# Side-chain replacements in a minibinder against an archaeal HxlR-type protein

The target is an HTH hxlR-type domain-containing protein from Archaea.

Target sequence: MNDFIKILGKRGVVEILENLDKKKEMKYKEIEKIVGNPSTTARRLADLEKLGIIKRKVSEEKYRPVYYSLTNKGRDLASMVRELKEKYRC

Starting binder: SKEAKRRLIQLLFRGVDANQEIAAVAEKVVTEEGSETAAEIADKANETAETHLKGIFRLDEEIENS

Predicted complex (target, then binder):
Amino acid sequence: MNDFIKILGKRGVVEILENLDKKKEMKYKEIEKIVGNPSTTARRLADLEKLGIIKRKVSEEKYRPVYYSLTNKGRDLASMVRELKEKYRC
Amino acid sequence: SKEAKRRLIQLLFRGVDANQEIAAVAEKVVTEEGSETAAEIADKANETAETHLKGIFRLDEEIENS
């Protein structure tokens, strides 16, 4: 819990979670557009993957693009944030 | 009171948004100009957003347990 709260405070993390919850999967470039900074995006994705919040998938498609999606833990965290925002009308 | 805690949670969410925006702008200034002042601002804004989120989760738990 404390590690999850700490990462939630980092720039871009809540936005990444909310978009992955809505879109199910996203490519790196799509996430980068949300965060707005390439080095920040890379760092956040690495941290989220290390914490087991997101998972990386190399597609079987041609050129093997990398997709990111929420794990079960990540979906629980995203739902918690969404429910709190709804509960308090934020 | 329960109502006061709900109001504080709402304000804390606004604070998270504000501090994350401050951090984003400050990081841009660091990137473009190498400003140490902007770097300190970004670090503090990230810490503040974390503190606000901790407060939100703790206050929500207090409401649920009351």
């Amino acid at each position: 819990m404390n590690d999850f709260i700490k990462i939630l405070g980092k720039r871009g993390v809540v936005e990444i979670l909310e978009n992955l919850d809505k879109k199910k999967e996203m490519k790196y470039k799509e996430i980068e557009k949300i965060v707005g900074n390439p080095s920040t995006t890379a760092r956040r994705l690495a941290d989220l993957e290390k914490l087991g919040i997101i998972k990386r998938k190399v597609s079987e498609e041609k050129y093997r693009p990398v997709y990111y999606s929420l794990t079960n833990k990540g979906r629980d965290l995203a739902s918690m944030v969404r429910e709190l925002k709804e509960k308090y009308r934020c | 009171s329960k109502e006061a805690k709900r109001r504080l949670i709402q304000l804390l969410f606004r604070g998270v948004d504000a501090n994350q925006e401050i951090a984003a702008v400050a990081e841009k200034v660091v990137t473009e100009e190498g400003s140490e002042t902007a770097a300190e601002i970004a670090d503090k804004a990230n810490e503040t957003a974390e503190t606000h989120l901790k407060g939100i989760f703790r206050l929500d738990e207090e409401i649920e347990n009351s």

All structures and binding effects described here are computed, not measured.

## D to R at position 60

The predicted verdict on this candidate is impaired binding relative to the starting design, our first reference. On binder helix 2, D60 forms a salt bridge with target K87, hydrogen-bonds to Y88 and rests against L84. The arginine candidate cannot be placed reliably, but a positive charge beside K87 plausibly turns attraction into repulsion. D60 stays.

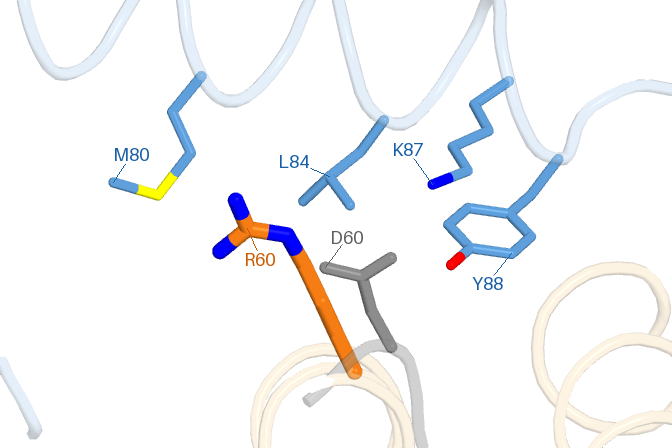
D to R at position 60, with the old side chain gray, the new one orange, and target M80, L84, K87 and Y88 blue. Each close-up shows one of several predicted models, with close polar atoms joined by dashes; a bond that most other predictions lack is treated as absent in the text.

## L to Q at position 53

This replacement is predicted to impair binding severely. L53, on binder helix 2, lies against target L8. Glutamine yields no trustworthy model, though a polar amide is probably a poor partner for that hydrophobic side chain. The reference keeps L53.

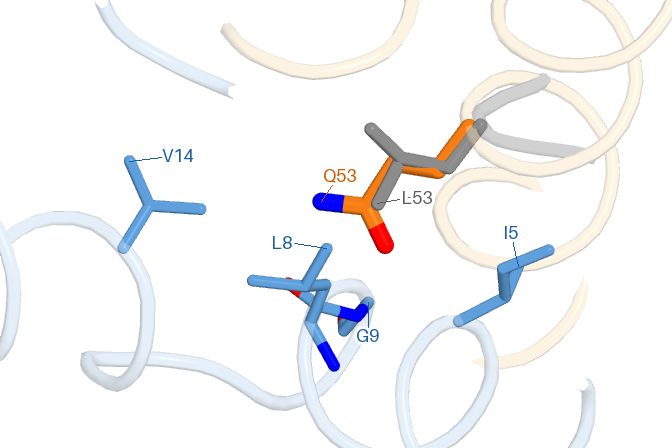
L to Q at position 53, overlaid on the reference pose near target I5, L8, G9 and V14.

## G to V at position 55

With valine here, the binder is expected to grip the target far better. Neither residue makes a lasting target contact from this helix 2 site. Elsewhere, binder A23 now meets target R11 and binder E27 hydrogen-bonds to target T40, while binder Q10 leaves target C90.

The effect appears indirect: flexible glycine tends to destabilize helices, so valine may steady the fold. This candidate becomes the reference.

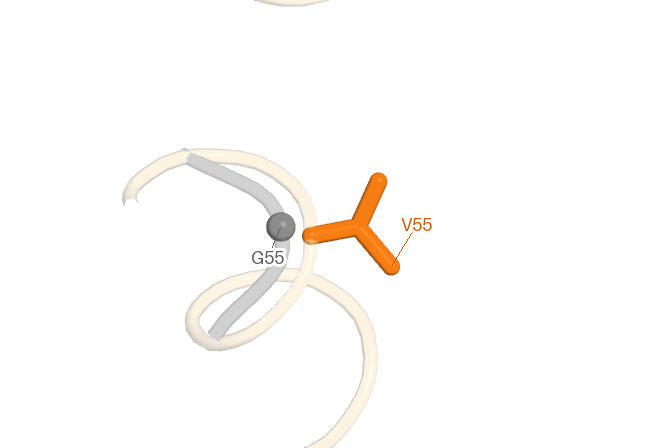
G to V at position 55, with no target residue near enough to show.

## E to Y at position 27 and L to Y at position 53

Under these replacements, modelled binding is much worse. On binder helix 1, E27 has a salt bridge with target R11 and a hydrogen bond to T40, whereas Y27 finds no stable partner. Binder Y53 still touches target L8 and also reaches G9 and V14. Lost polar bonds or crowding by Y53 could be responsible, and the pair cannot tell us which. Neither is kept.

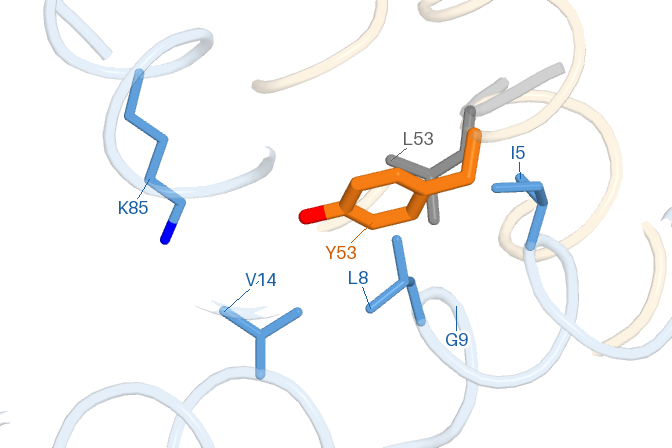
L to Y at position 53, beside target I5, L8, G9, V14 and K85.

## E to L at position 27

The computed verdict is a greatly impaired binder. Leucine settles against target N37 but gives up the bonds to R11 and T40, and binder Q20 and A23 also lose touch with target R11. Hydrophobic contact seems a poor substitute for a carboxylate in this polar patch, so E27 remains.

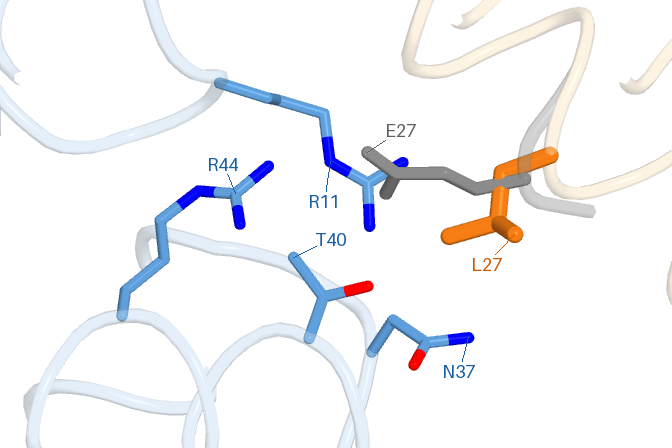
E to L at position 27, among target R11, N37, T40 and R44.

## N to D at position 46

Introduced into helix 2, this replacement impairs predicted binding. Binder N46 leans on target K10 and hydrogen-bonds to the backbone of R11. Aspartate keeps both interactions and adds salt bridges with target R11 and R44, while binder Q20 and A24 lose their contact with R11.

The contacts do not readily explain the result, although removing water from a charged group can cost more than its salt bridges repay. N46 is retained.

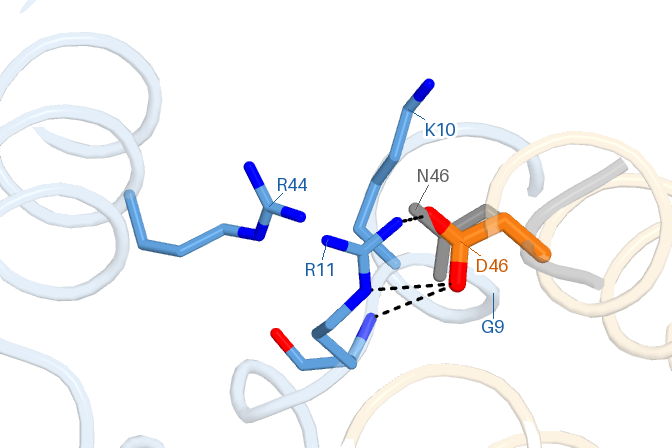
N to D at position 46, with target G9, K10, R11 and R44.

## I to Y at position 56

With tyrosine here, the predicted grip is far worse. I56, on binder helix 2, only grazes target L84, and the candidate has no dependable bound structure. The larger ring may disturb packing within the binder or at the interface. The reference is unchanged.

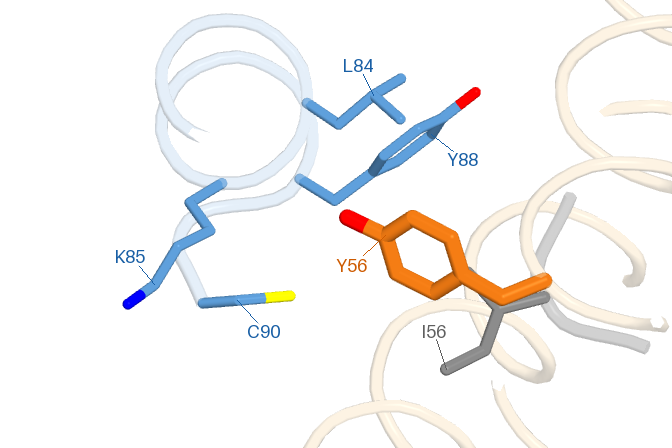
I to Y at position 56, near target L84, K85, Y88 and C90.

## A to Q at position 23

Under this helix 1 replacement, computed binding is much worse. Glutamine preserves alanine's contact with target R11 and adds hydrogen bonds to the backbone of G9 and R11. However, binder E27 loses its packing against target R11 and T40, and binder T31 loses its hydrogen bond to target N37. The longer side chain may make its own bonds at its neighbours' expense. A23 stays.

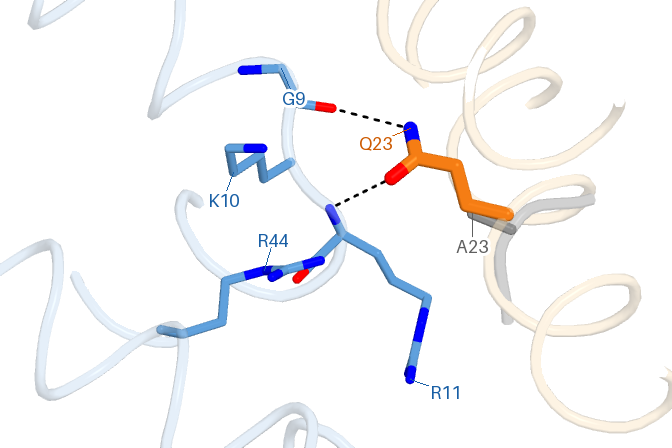
A to Q at position 23, alongside target G9, K10, R11 and R44.

## F to V at position 13

The prediction here is a roughly equivalent binder. From binder helix 1, F13 spans target L84, K85 and C90, while valine reaches only C90. Binder I56 now presses against target L84, which may compensate. With no clear gain, the reference keeps F13.

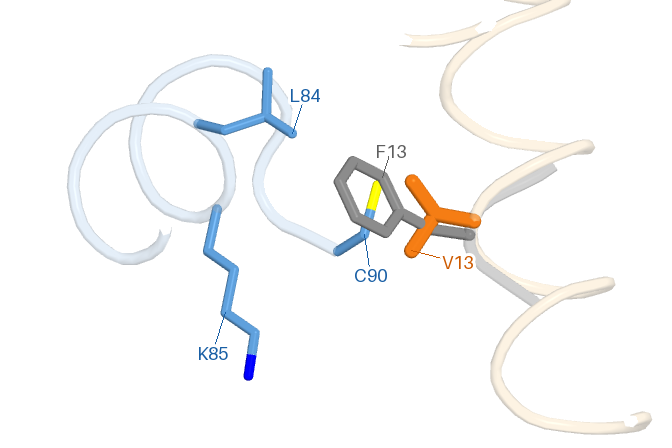
F to V at position 13, facing target L84, K85 and C90.

## T to S at position 51 and R to A at position 58

Introduced together, these replacements improve predicted binding. Neither helix 2 position engages the target consistently, before or after, and binder E27 loses its packing against target R11, so contacts do not explain the gain. Alanine may favor the helix, but neither replacement can be credited alone. Both enter the reference, joining V55.

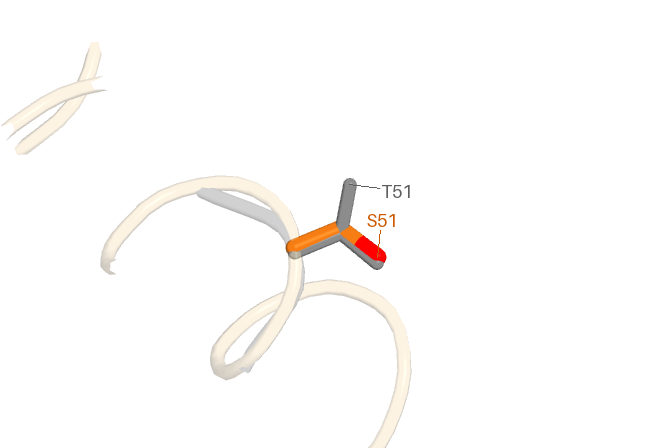
T to S at position 51, with no target residue within drawing range.

## E to G at position 27 and I to N at position 56

With this pair, the binder is predicted to hold the target far less well, and its placement is uncertain. Glycine removes the side chain that bonds to target R11 and T40, while asparagine puts a polar group at a hydrophobic position near target L84. Either could be harmful, and both are dropped.

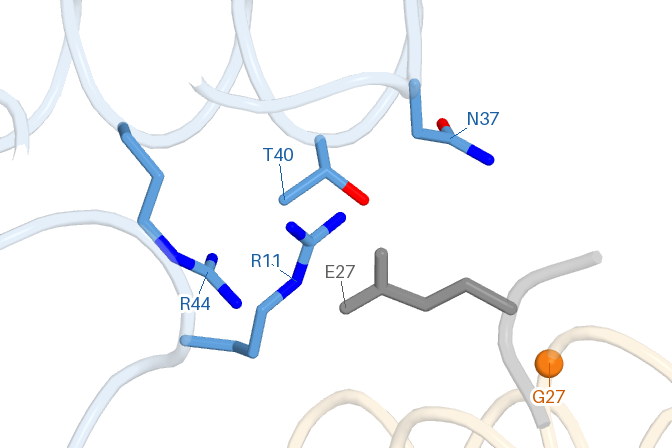
E to G at position 27, overlaid on the reference pose near target R11, N37, T40 and R44.

## A to L at position 49 and F to M at position 57

Under these helix 2 replacements, expected binding is far worse. Binder L49 touches target G9, as alanine does. Binder F57 covers target I5, L8, M80 and L84, but methionine retains only I5 and M80. The ring probably fills this hydrophobic patch better, although extra bulk at position 49 may also matter. Neither is carried forward.

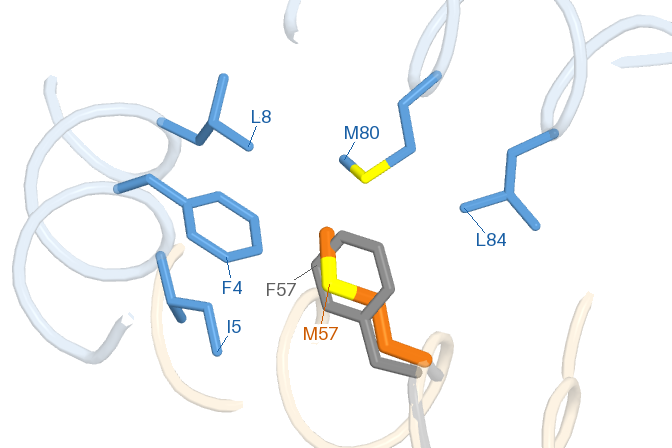
F to M at position 57, with target F4, I5, L8, M80 and L84.

## A to H at position 49

The modelled verdict is a severely impaired binder. Histidine exchanges alanine's packing against target G9 for a hydrogen bond to its backbone. Some contacts appear elsewhere, but binder E27, T31 and N46 lose interactions with target T40, N37 and K10, respectively. A tight space that suits a small residue would fit both this result and the leucine pair. A49 remains.

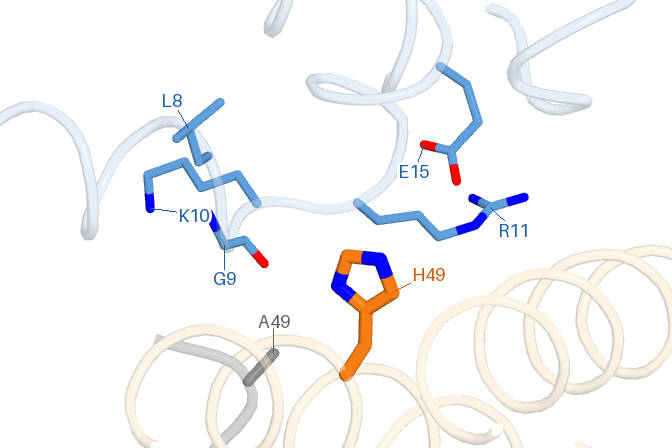
A to H at position 49, near target L8, G9, K10, R11 and E15.

## D to F at position 60

Placing phenylalanine here sharply weakens predicted binding. The ring still lies against target L84 and Y88, but cannot form the salt bridge with K87 or the hydrogen bond to Y88. Together with the arginine result, this suggests that the site depends on the carboxylate. D60 is kept.

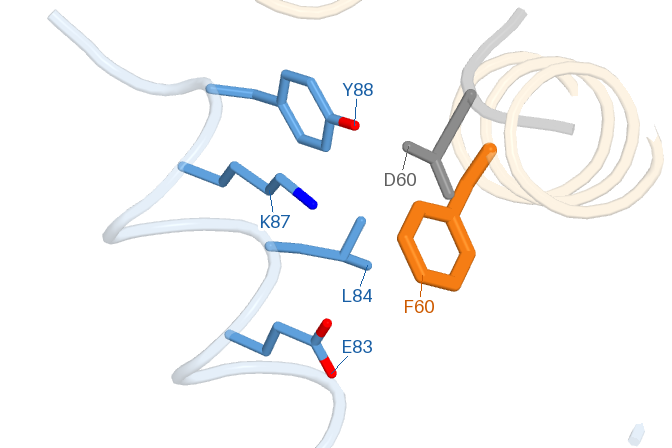
D to F at position 60, beside target E83, L84, K87 and Y88.

## E to Q at position 64

With glutamine here, the computed grip is about the same. Near the end of binder helix 2, E64 forms a salt bridge with target K87, which Q64 merely brushes. This bridge may be dispensable because binder D60 pairs with the same lysine. The reference retains E64.

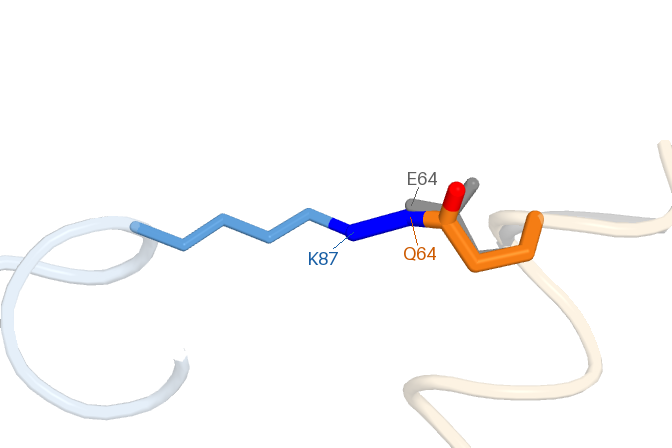
E to Q at position 64, next to target K87.

## Q to F at position 20

Under this helix 1 replacement, predicted binding is better. Binder Q20 hydrogen-bonds to the backbone of target G9 and touches R11, whereas phenylalanine rests against both. Binder E27 regains its packing against target R11, while binder A49 loses contact with target G9. A flat ring plausibly suits the exposed glycine backbone and the long arginine side chain. F20 joins the reference.

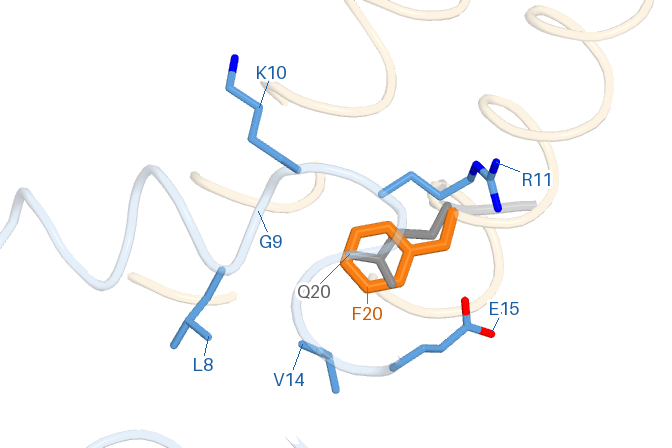
Q to F at position 20, with target L8, G9, K10, R11, V14 and E15.

## The resulting design and what the target wants

The best design carries G to V at position 55, T to S at position 51, R to A at position 58 and Q to F at position 20. It is predicted to bind far better than the start, with a confidently modelled interface.

Final binder: SKEAKRRLIQLLFRGVDANFEIAAVAEKVVTEEGSETAAEIADKANETAESHLKVIFALDEEIENS

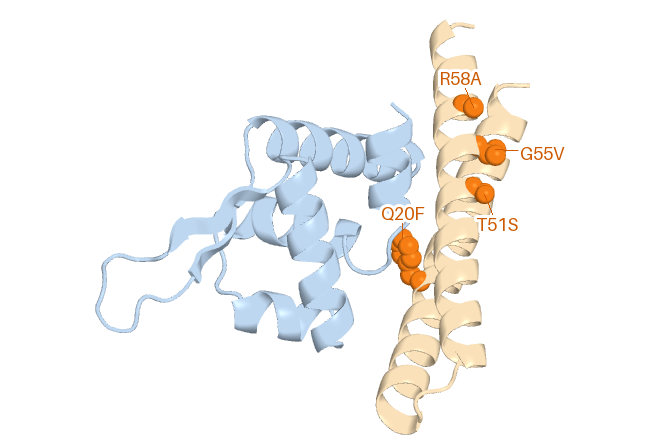
The final complex, with the target pale blue, the binder pale orange and side chains that differ from the start as orange spheres.

The predictions favor hydrophobic binder residues, L53 and F57, against the target patch formed by I5, L8, M80 and L84. They also favor acidic anchors: binder E27 for target R11 and T40, and binder D60 for target K87 and Y88. Around the target's G9 to R11 stretch, the preferred binder has an aromatic ring at 20, a neutral amide at 46 and small residues at 23 and 49. Away from direct contact, valine at 55 and the combination of S51 and A58 are favored, while valine at 13 and glutamine at 64 are tolerated.

The predictions argue against removing either acidic anchor, enlarging positions 23 or 49, or putting polar or bulkier residues at 53 or 56. They also caution against adding a hydrogen bond or salt bridge at the cost of neighbouring contacts.